Client: The target is a CheR-type methyltransferase domain-containing protein from Carboxylicivirga.

Target sequence: MAPCMLKLTLFTINIIKMAVSFNISELRALAQQLSSDLKMPFEYMTHSFFKRRMNLFLDKNGIRKVEQLHQLLQDKNEADEFCRFFSIATTELFRDPSFWRQLRKILNEKYSTSNINIWLPDGASGEELYSLLILLDEIKLLSKVNVWVNHWSSKAIDNLQNGHLQMRKHDVNAYNYKRFEGVKSIDSYFTELENEVHLNTALMHQVHFTQGGVKQKPTVKCDIVILRNSLIYYTKDYHEEVKNEIDKALLPGGYVCFGVKEQLAAPYQNRFEIIDTKEKIYSKFSFLKGE

Starting minibinder sequence: GEIRRLLRRIARSFERAGLDGEFLVSVVLEIAQHVARKLPGASDEEFARRFRDLVQREMAPEEAEAIKDLTVEDIALLRRFVEQ

A model of the two together, with the target as the first chain:
Amino acid sequence: MAPCMLKLTLFTINIIKMAVSFNISELRALAQQLSSDLKMPFEYMTHSFFKRRMNLFLDKNGIRKVEQLHQLLQDKNEADEFCRFFSIATTELFRDPSFWRQLRKILNEKYSTSNINIWLPDGASGEELYSLLILLDEIKLLSKVNVWVNHWSSKAIDNLQNGHLQMRKHDVNAYNYKRFEGVKSIDSYFTELENEVHLNTALMHQVHFTQGGVKQKPTVKCDIVILRNSLIYYTKDYHEEVKNEIDKALLPGGYVCFGVKEQLAAPYQNRFEIIDTKEKIYSKFSFLKGE
Amino acid sequence: GEIRRLLRRIARSFERAGLDGEFLVSVVLEIAQHVARKLPGASDEEFARRFRDLVQREMAPEEAEAIKDLTVEDIALLRRFVEQ
Repeated sequence: MAPCMLKLTLFTINIIKMAVSFNISELRALAQQLSSDLKMPFEYMTHSFFKRRMNLFLDKNGIRKVEQLHQLLQDKNEADEFCRFFSIATTELFRDPSFWRQLRKILNEKYSTSNINIWLPDGASGEELYSLLILLDEIKLLSKVNVWVNHWSSKAIDNLQNGHLQMRKHDVNAYNYKRFEGVKSIDSYFTELENEVHLNTALMHQVHFTQGGVKQKPTVKCDIVILRNSLIYYTKDYHEEVKNEIDKALLPGGYVCFGVKEQLAAPYQNRFEIIDTKEKIYSKFSFLKGE
Repeated sequence: GEIRRLLRRIARSFERAGLDGEFLVSVVLEIAQHVARKLPGASDEEFARRFRDLVQREMAPEEAEAIKDLTVEDIALLRRFVEQ
């Protein structure tokens, strides 16, 4: 029997069992409690994302009752690991290479002689940060740019600080780097040691890390905010909160970048200009409309 | 029979999109069950409208896109299954 056919057969039996285990209201209540306890926006995650991550976490840890989960999360290190586990999963270096080519163009044209601040409100598994640092190195702006990165988990921040690349799919990353039109070899930026792959930390001298999310903004205003492929896992209520906090953090004339399947909602049209519809790049007006 | 064929079709729609069909069918059934509890006397048309609204809110855009073609009749079949 092919694995897919066997899975579907067992799936029919498991559907009946799963239909009586958790419902949307139960998981929403749990997400709300966890949001309060851990200060992470679980309650704004889509049901499919939260349920998938929860099922994987419970299975990984052998947890069969909610009480066991709550007991586990009383330990500070386990709570941090939970937050790390529920953070947005790994992606690719230079995901959507045309975006990175457009960002390079903006940096060269608008910021080639400026000291600037770039904010990544969600450091995720690091691929966006590492891509940005490689880009900055290749255009000789690394020493002029401060990069600010947030993550909910202190363990994840440690991984980011050490340049740890969780996804080892070299072919996809190399293909993206080629399409980005990188000027070196992607491998020249990484070191493999003891079955781990790490970005060369010499690239990180001006990277600043904060534990938290979009409400824990940098202490400085930012020229560019990059938040790509994160919002698709959250409900619309969270999108509005995120946009508001980005608006507060961003300098007039600054840029915000989303993923290709994301966009800035219509209510912010009087504060932002569309710079690139395809790559989802927007610029904050240099003066407020309708004031 | 008929429900089994529908659930397999839904799972395949997710899998063609590179998604976990088994897991996401369970999410679809949970949404249907939730709507059934909230709207016990509703018409199939009203049920389907609320079901589609919750799919858009509670699933990722690529997940919702994979099942955009579910008809009112398909959704009614899901309703009957979860109401048993």

Consultant: All the structures and outcomes here are computational predictions of the binding interface, not measurements.

Client: How does the mutant with A to W at binder position 60 bind compared with the starting design?

Consultant: It is predicted to bind far more weakly. A60 sits in a loop, just grazing the target's S48 and I232. With tryptophan the binder has no reliable placement, perhaps because the large ring does not fit. The start remains the working design.

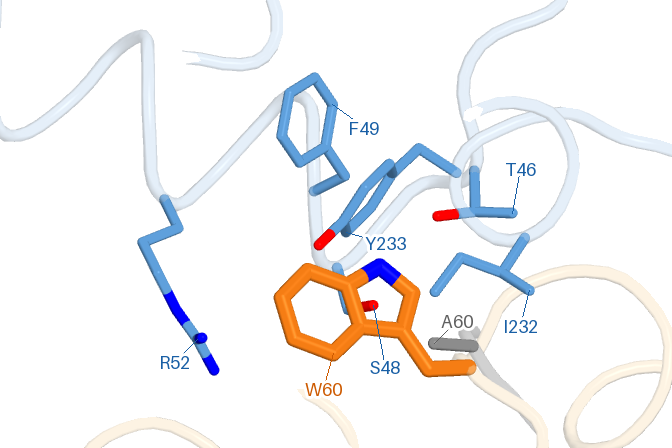
A to W at position 60, with the old side chain gray, the new one orange, and target residues, including S48, I232 and Y233, blue. In every panel, a dashed line is a polar contact in that particular model; a bond that most other predictions lack is treated as absent in the text.

Client: Does the mutant with R to Y at position 37 retain less affinity than the working design?

Consultant: Yes, it is expected to retain less. R37, in helix 2, brushes the target's N23. Tyrosine makes no lasting contact and the binder shifts, though so faint a lost contact hardly explains the drop.

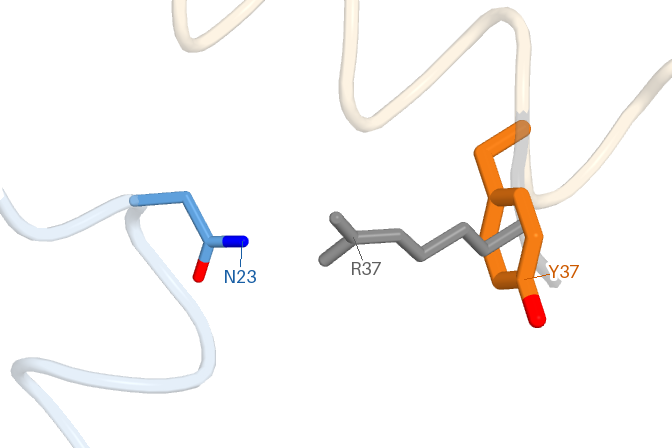
R to Y at position 37, with target residue N23.

Client: Would E to H at position 63 leave the design binding any differently?

Consultant: Yes, far more weakly, by prediction. E63, in helix 4, hydrogen-bonds to the target's S48, and with histidine no dependable complex emerges. The shorter, largely neutral ring probably cannot replace the carboxylate in that bond.

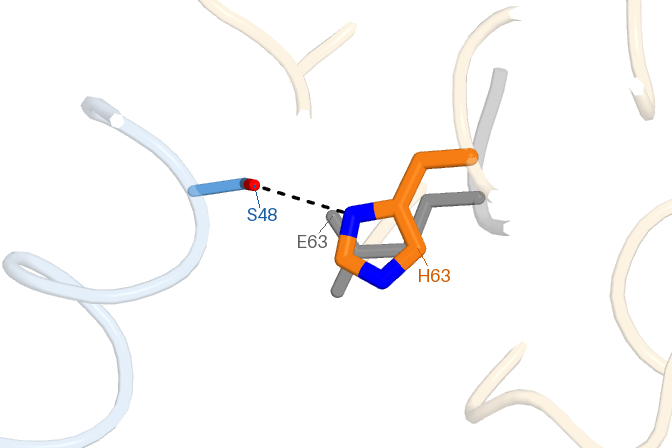
E to H at position 63, with target residue S48.

Client: In what direction, if any, would E to Y at position 58 move binding?

Consultant: Downward, in the prediction. E58, in helix 3, forms a salt bridge with the target's R28, rests against H47, and hydrogen-bonds to the backbone of H47 and S48. Tyrosine leaves the binding arrangement uncertain, plausibly because it removes the charge and adds bulk.

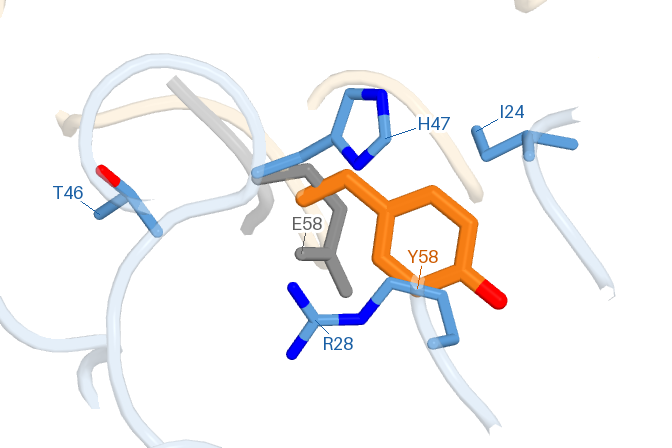
E to Y at position 58, with target residues I24, R28, T46 and H47.

Client: Following F to L at position 23, how does the binder compare with the working design?

Consultant: It is predicted to bind worse. F23, in helix 2, lies against the target's K51 and R52, whereas the leucine mutant finds no convincing placement. A flat ring may suit those long side chains better than a branched group does.

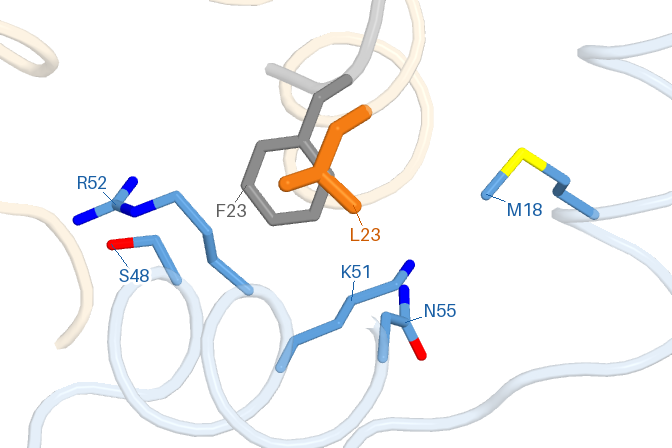
F to L at position 23, with target residues including K51 and R52.

Client: Does A to Y at position 60 leave binding unchanged?

Consultant: No, predicted binding falls sharply. Alanine's light touch on the target's S48 and I232 gives way to an ill-defined complex. As with tryptophan, a rigid aromatic ring seems hard to accommodate here.

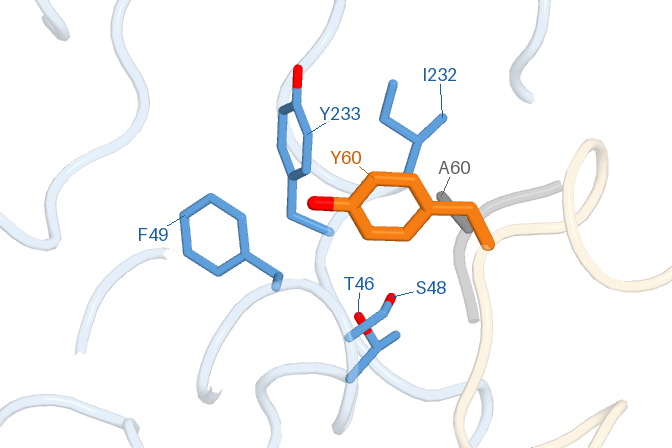
A to Y at position 60, with target residues including S48, I232 and Y233.

Client: Describe how the mutant with R to E at position 37 binds compared with the working design.

Consultant: It is predicted to bind about as well, and R37 stays. As with tyrosine, the glancing contact with the target's N23 disappears and the binder shifts, so the contacts don't explain why glutamate fares better than tyrosine.

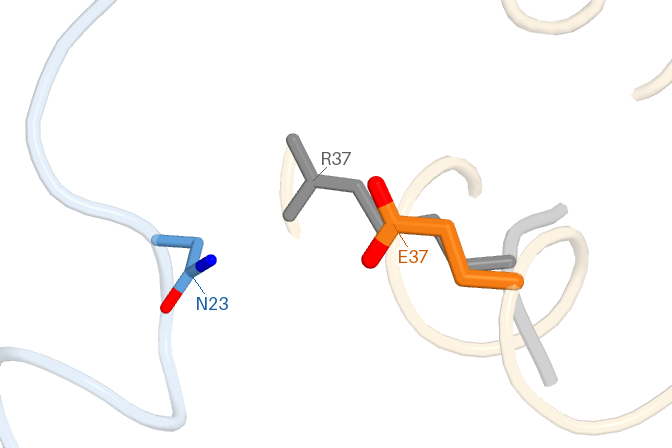
R to E at position 37, with target residue N23.

Client: Does the mutant with A to L at position 60 retain less affinity?

Consultant: No, it is predicted to hold more. Where alanine only skims the target's S48 and I232, leucine packs against Y233, although binder E62 loses its salt bridge to target K261. Leucine is probably long enough to reach this hydrophobic surface and flexible enough to fit where the rings do not. This mutant becomes the working design.

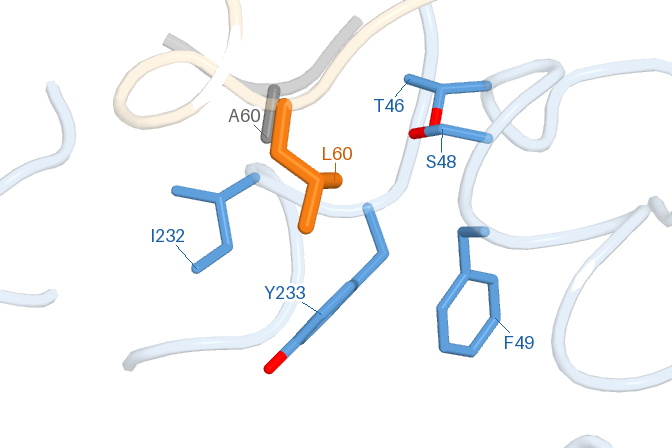
A to L at position 60, with target residues including S48, I232 and Y233.

Client: Would R to D at position 57 make the new working design bind any differently?

Consultant: Yes, it is predicted to bind more strongly. R57, in helix 3, contacts the target's T235 and forms a salt bridge with D237, but sits near the target's positively charged R28. Aspartate gives up that bridge, keeps T235, and adds packing against K236 and a hydrogen bond to its backbone. Those gains and the relief of repulsion likely outweigh the loss. The mutation is carried forward alongside L60.

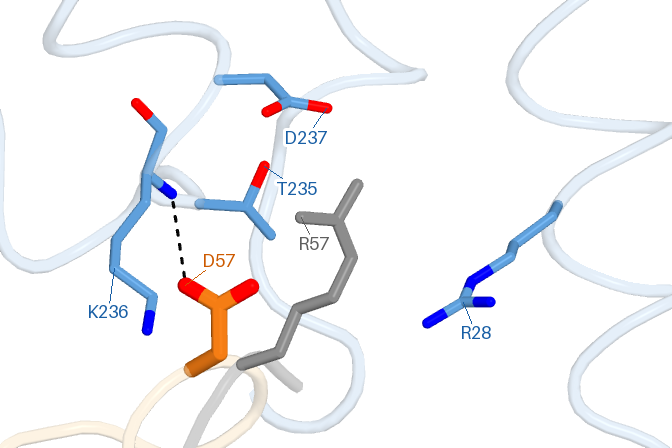
R to D at position 57, with target residues R28, T235, K236 and D237.

Client: Which way, if at all, would E to N at position 58 move binding?

Consultant: Downward, as modelled. Asparagine keeps the packing against target H47 and the backbone bond with S48, but loses the bonds to H47's backbone, and the R28 salt bridge becomes a hydrogen bond. Elsewhere, binder L60 gains contact with target T46, while binder S26, V27 and D57 let go of target K51, S48 and T235 respectively. Together with the tyrosine result, this suggests that glutamate's charge and reach matter. E58 stays.

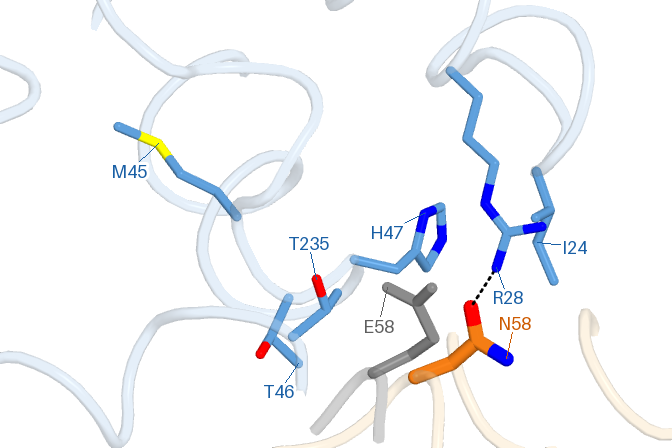
E to N at position 58, with target residues including R28, T46 and H47.

Client: After R to L at position 12, how does the binder compare with the working design?

Consultant: Its predicted binding is comparable. Neither side chain at this helix 1 position keeps in contact with the target, which probably explains the indifference. The mutation is not kept.

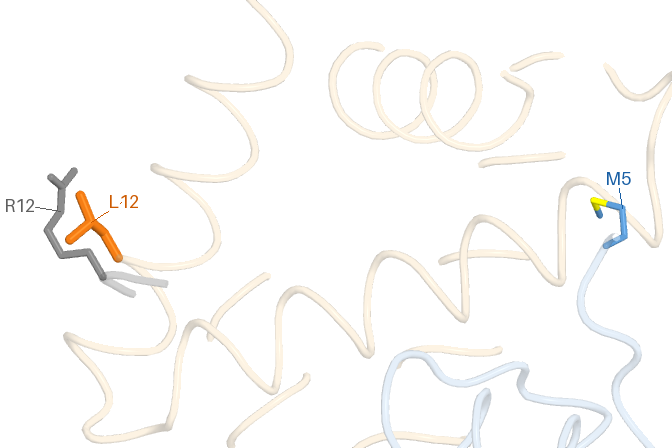
R to L at position 12, with target residue M5.

Client: Does H to F at position 34 leave binding unchanged?

Consultant: Yes, computed binding is essentially unchanged. Either ring packs from helix 2 against the target's I24, so this contact seems not to need histidine's nitrogens. H34 remains.

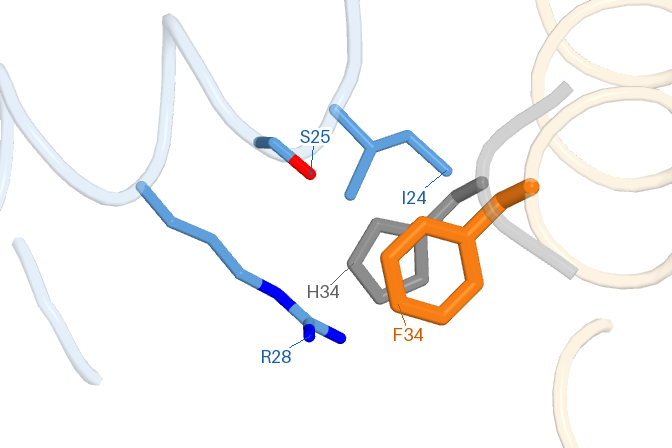
H to F at position 34, with target residues I24, S25 and R28.

Client: Describe how the mutant with F to H at position 23 binds relative to the working design.

Consultant: It is expected to bind much the same. Histidine preserves the packing against the target's K51 and R52 and adds a hydrogen bond to the backbone of S48. Binder D20, V27 and E58 also gain contacts with target R52, H47 and S48 respectively, with no net benefit. Given leucine's result, the flat ring looks like the important feature. F23 stays.

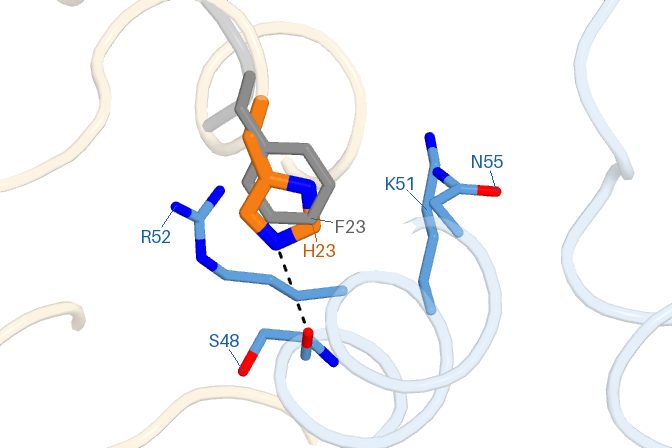
F to H at position 23, with target residues S48, K51, R52 and N55.

Client: Does the mutant with E to G at position 22 retain less affinity?

Consultant: No, its predicted affinity is about the same. E22, in helix 2, has no persistent target contact in the working design, and glycine makes none either. Glycine can destabilize a helix, but no cost is apparent here. E22 is retained.

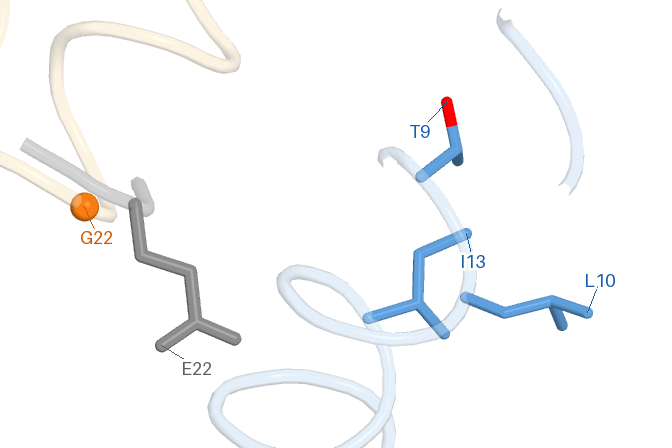
E to G at position 22, with target residues T9, L10 and I13.

Client: Would E to D at position 30 leave the design binding any differently?

Consultant: Yes, more strongly, according to the prediction. Both acids, in helix 2, hydrogen-bond to the target's H47 and form a salt bridge with K51. Glutamate packs against target F22 and K51, whereas aspartate packs against H47. The shorter side chain may hold the same polar partners with less flexibility to lose. The mutation joins the working design.

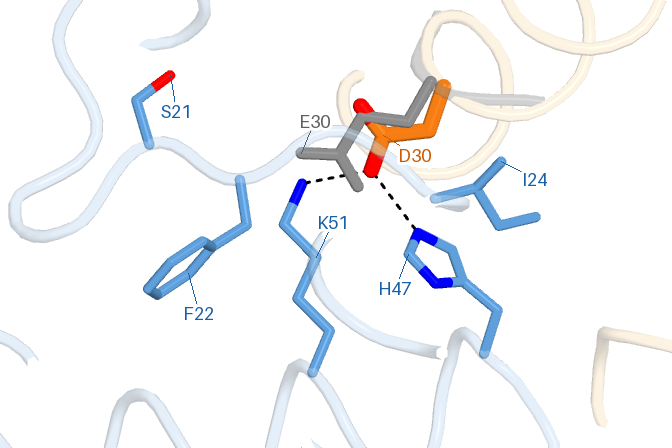
E to D at position 30, with target residues including F22, H47 and K51.

Client: Which design is best overall?

Consultant: The one combining A to L at position 60, R to D at position 57 and E to D at position 30. It is predicted to bind far better than the start, with a confidently modelled interface. In that complex, binder E62 again pairs with target K261, and binder E22 now hydrogen-bonds to target N14.

Final sequence: GEIRRLLRRIARSFERAGLDGEFLVSVVLDIAQHVARKLPGASDEEFARRFRDLVQDEMLPEEAEAIKDLTVEDIALLRRFVEQ

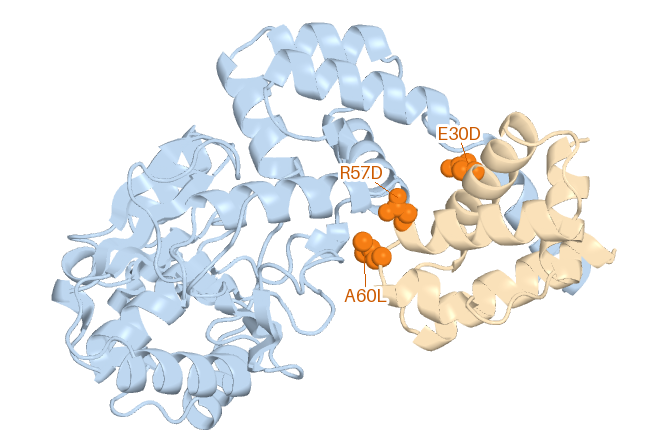
The whole final complex, with the target pale blue, the binder pale orange, and side chains that differ from the start as orange spheres.

Client: What does this target want from a binder?

Consultant: The predictions favor acidic side chains facing its basic and polar groups. That means aspartate at binder position 30 for H47 and K51, aspartate at 57 beside T235 and K236, glutamate at 58 for R28 and the backbone at H47, and glutamate at 63 for S48. Binder D20 and E62 add salt bridges to R52 and K261, though no mutant tests them.

For packing, they favor leucine at 60 against the target's Y233 and a flat ring at 23 against K51 and R52. Phenylalanine and histidine serve about equally there, as they do at 34 against target I24. Positions 12 and 22 tolerate the mutations tried.

They argue against tryptophan or tyrosine at 60, histidine at 63, tyrosine or asparagine at 58, leucine at 23, tyrosine at 37, and arginine at 57 next to the target's R28.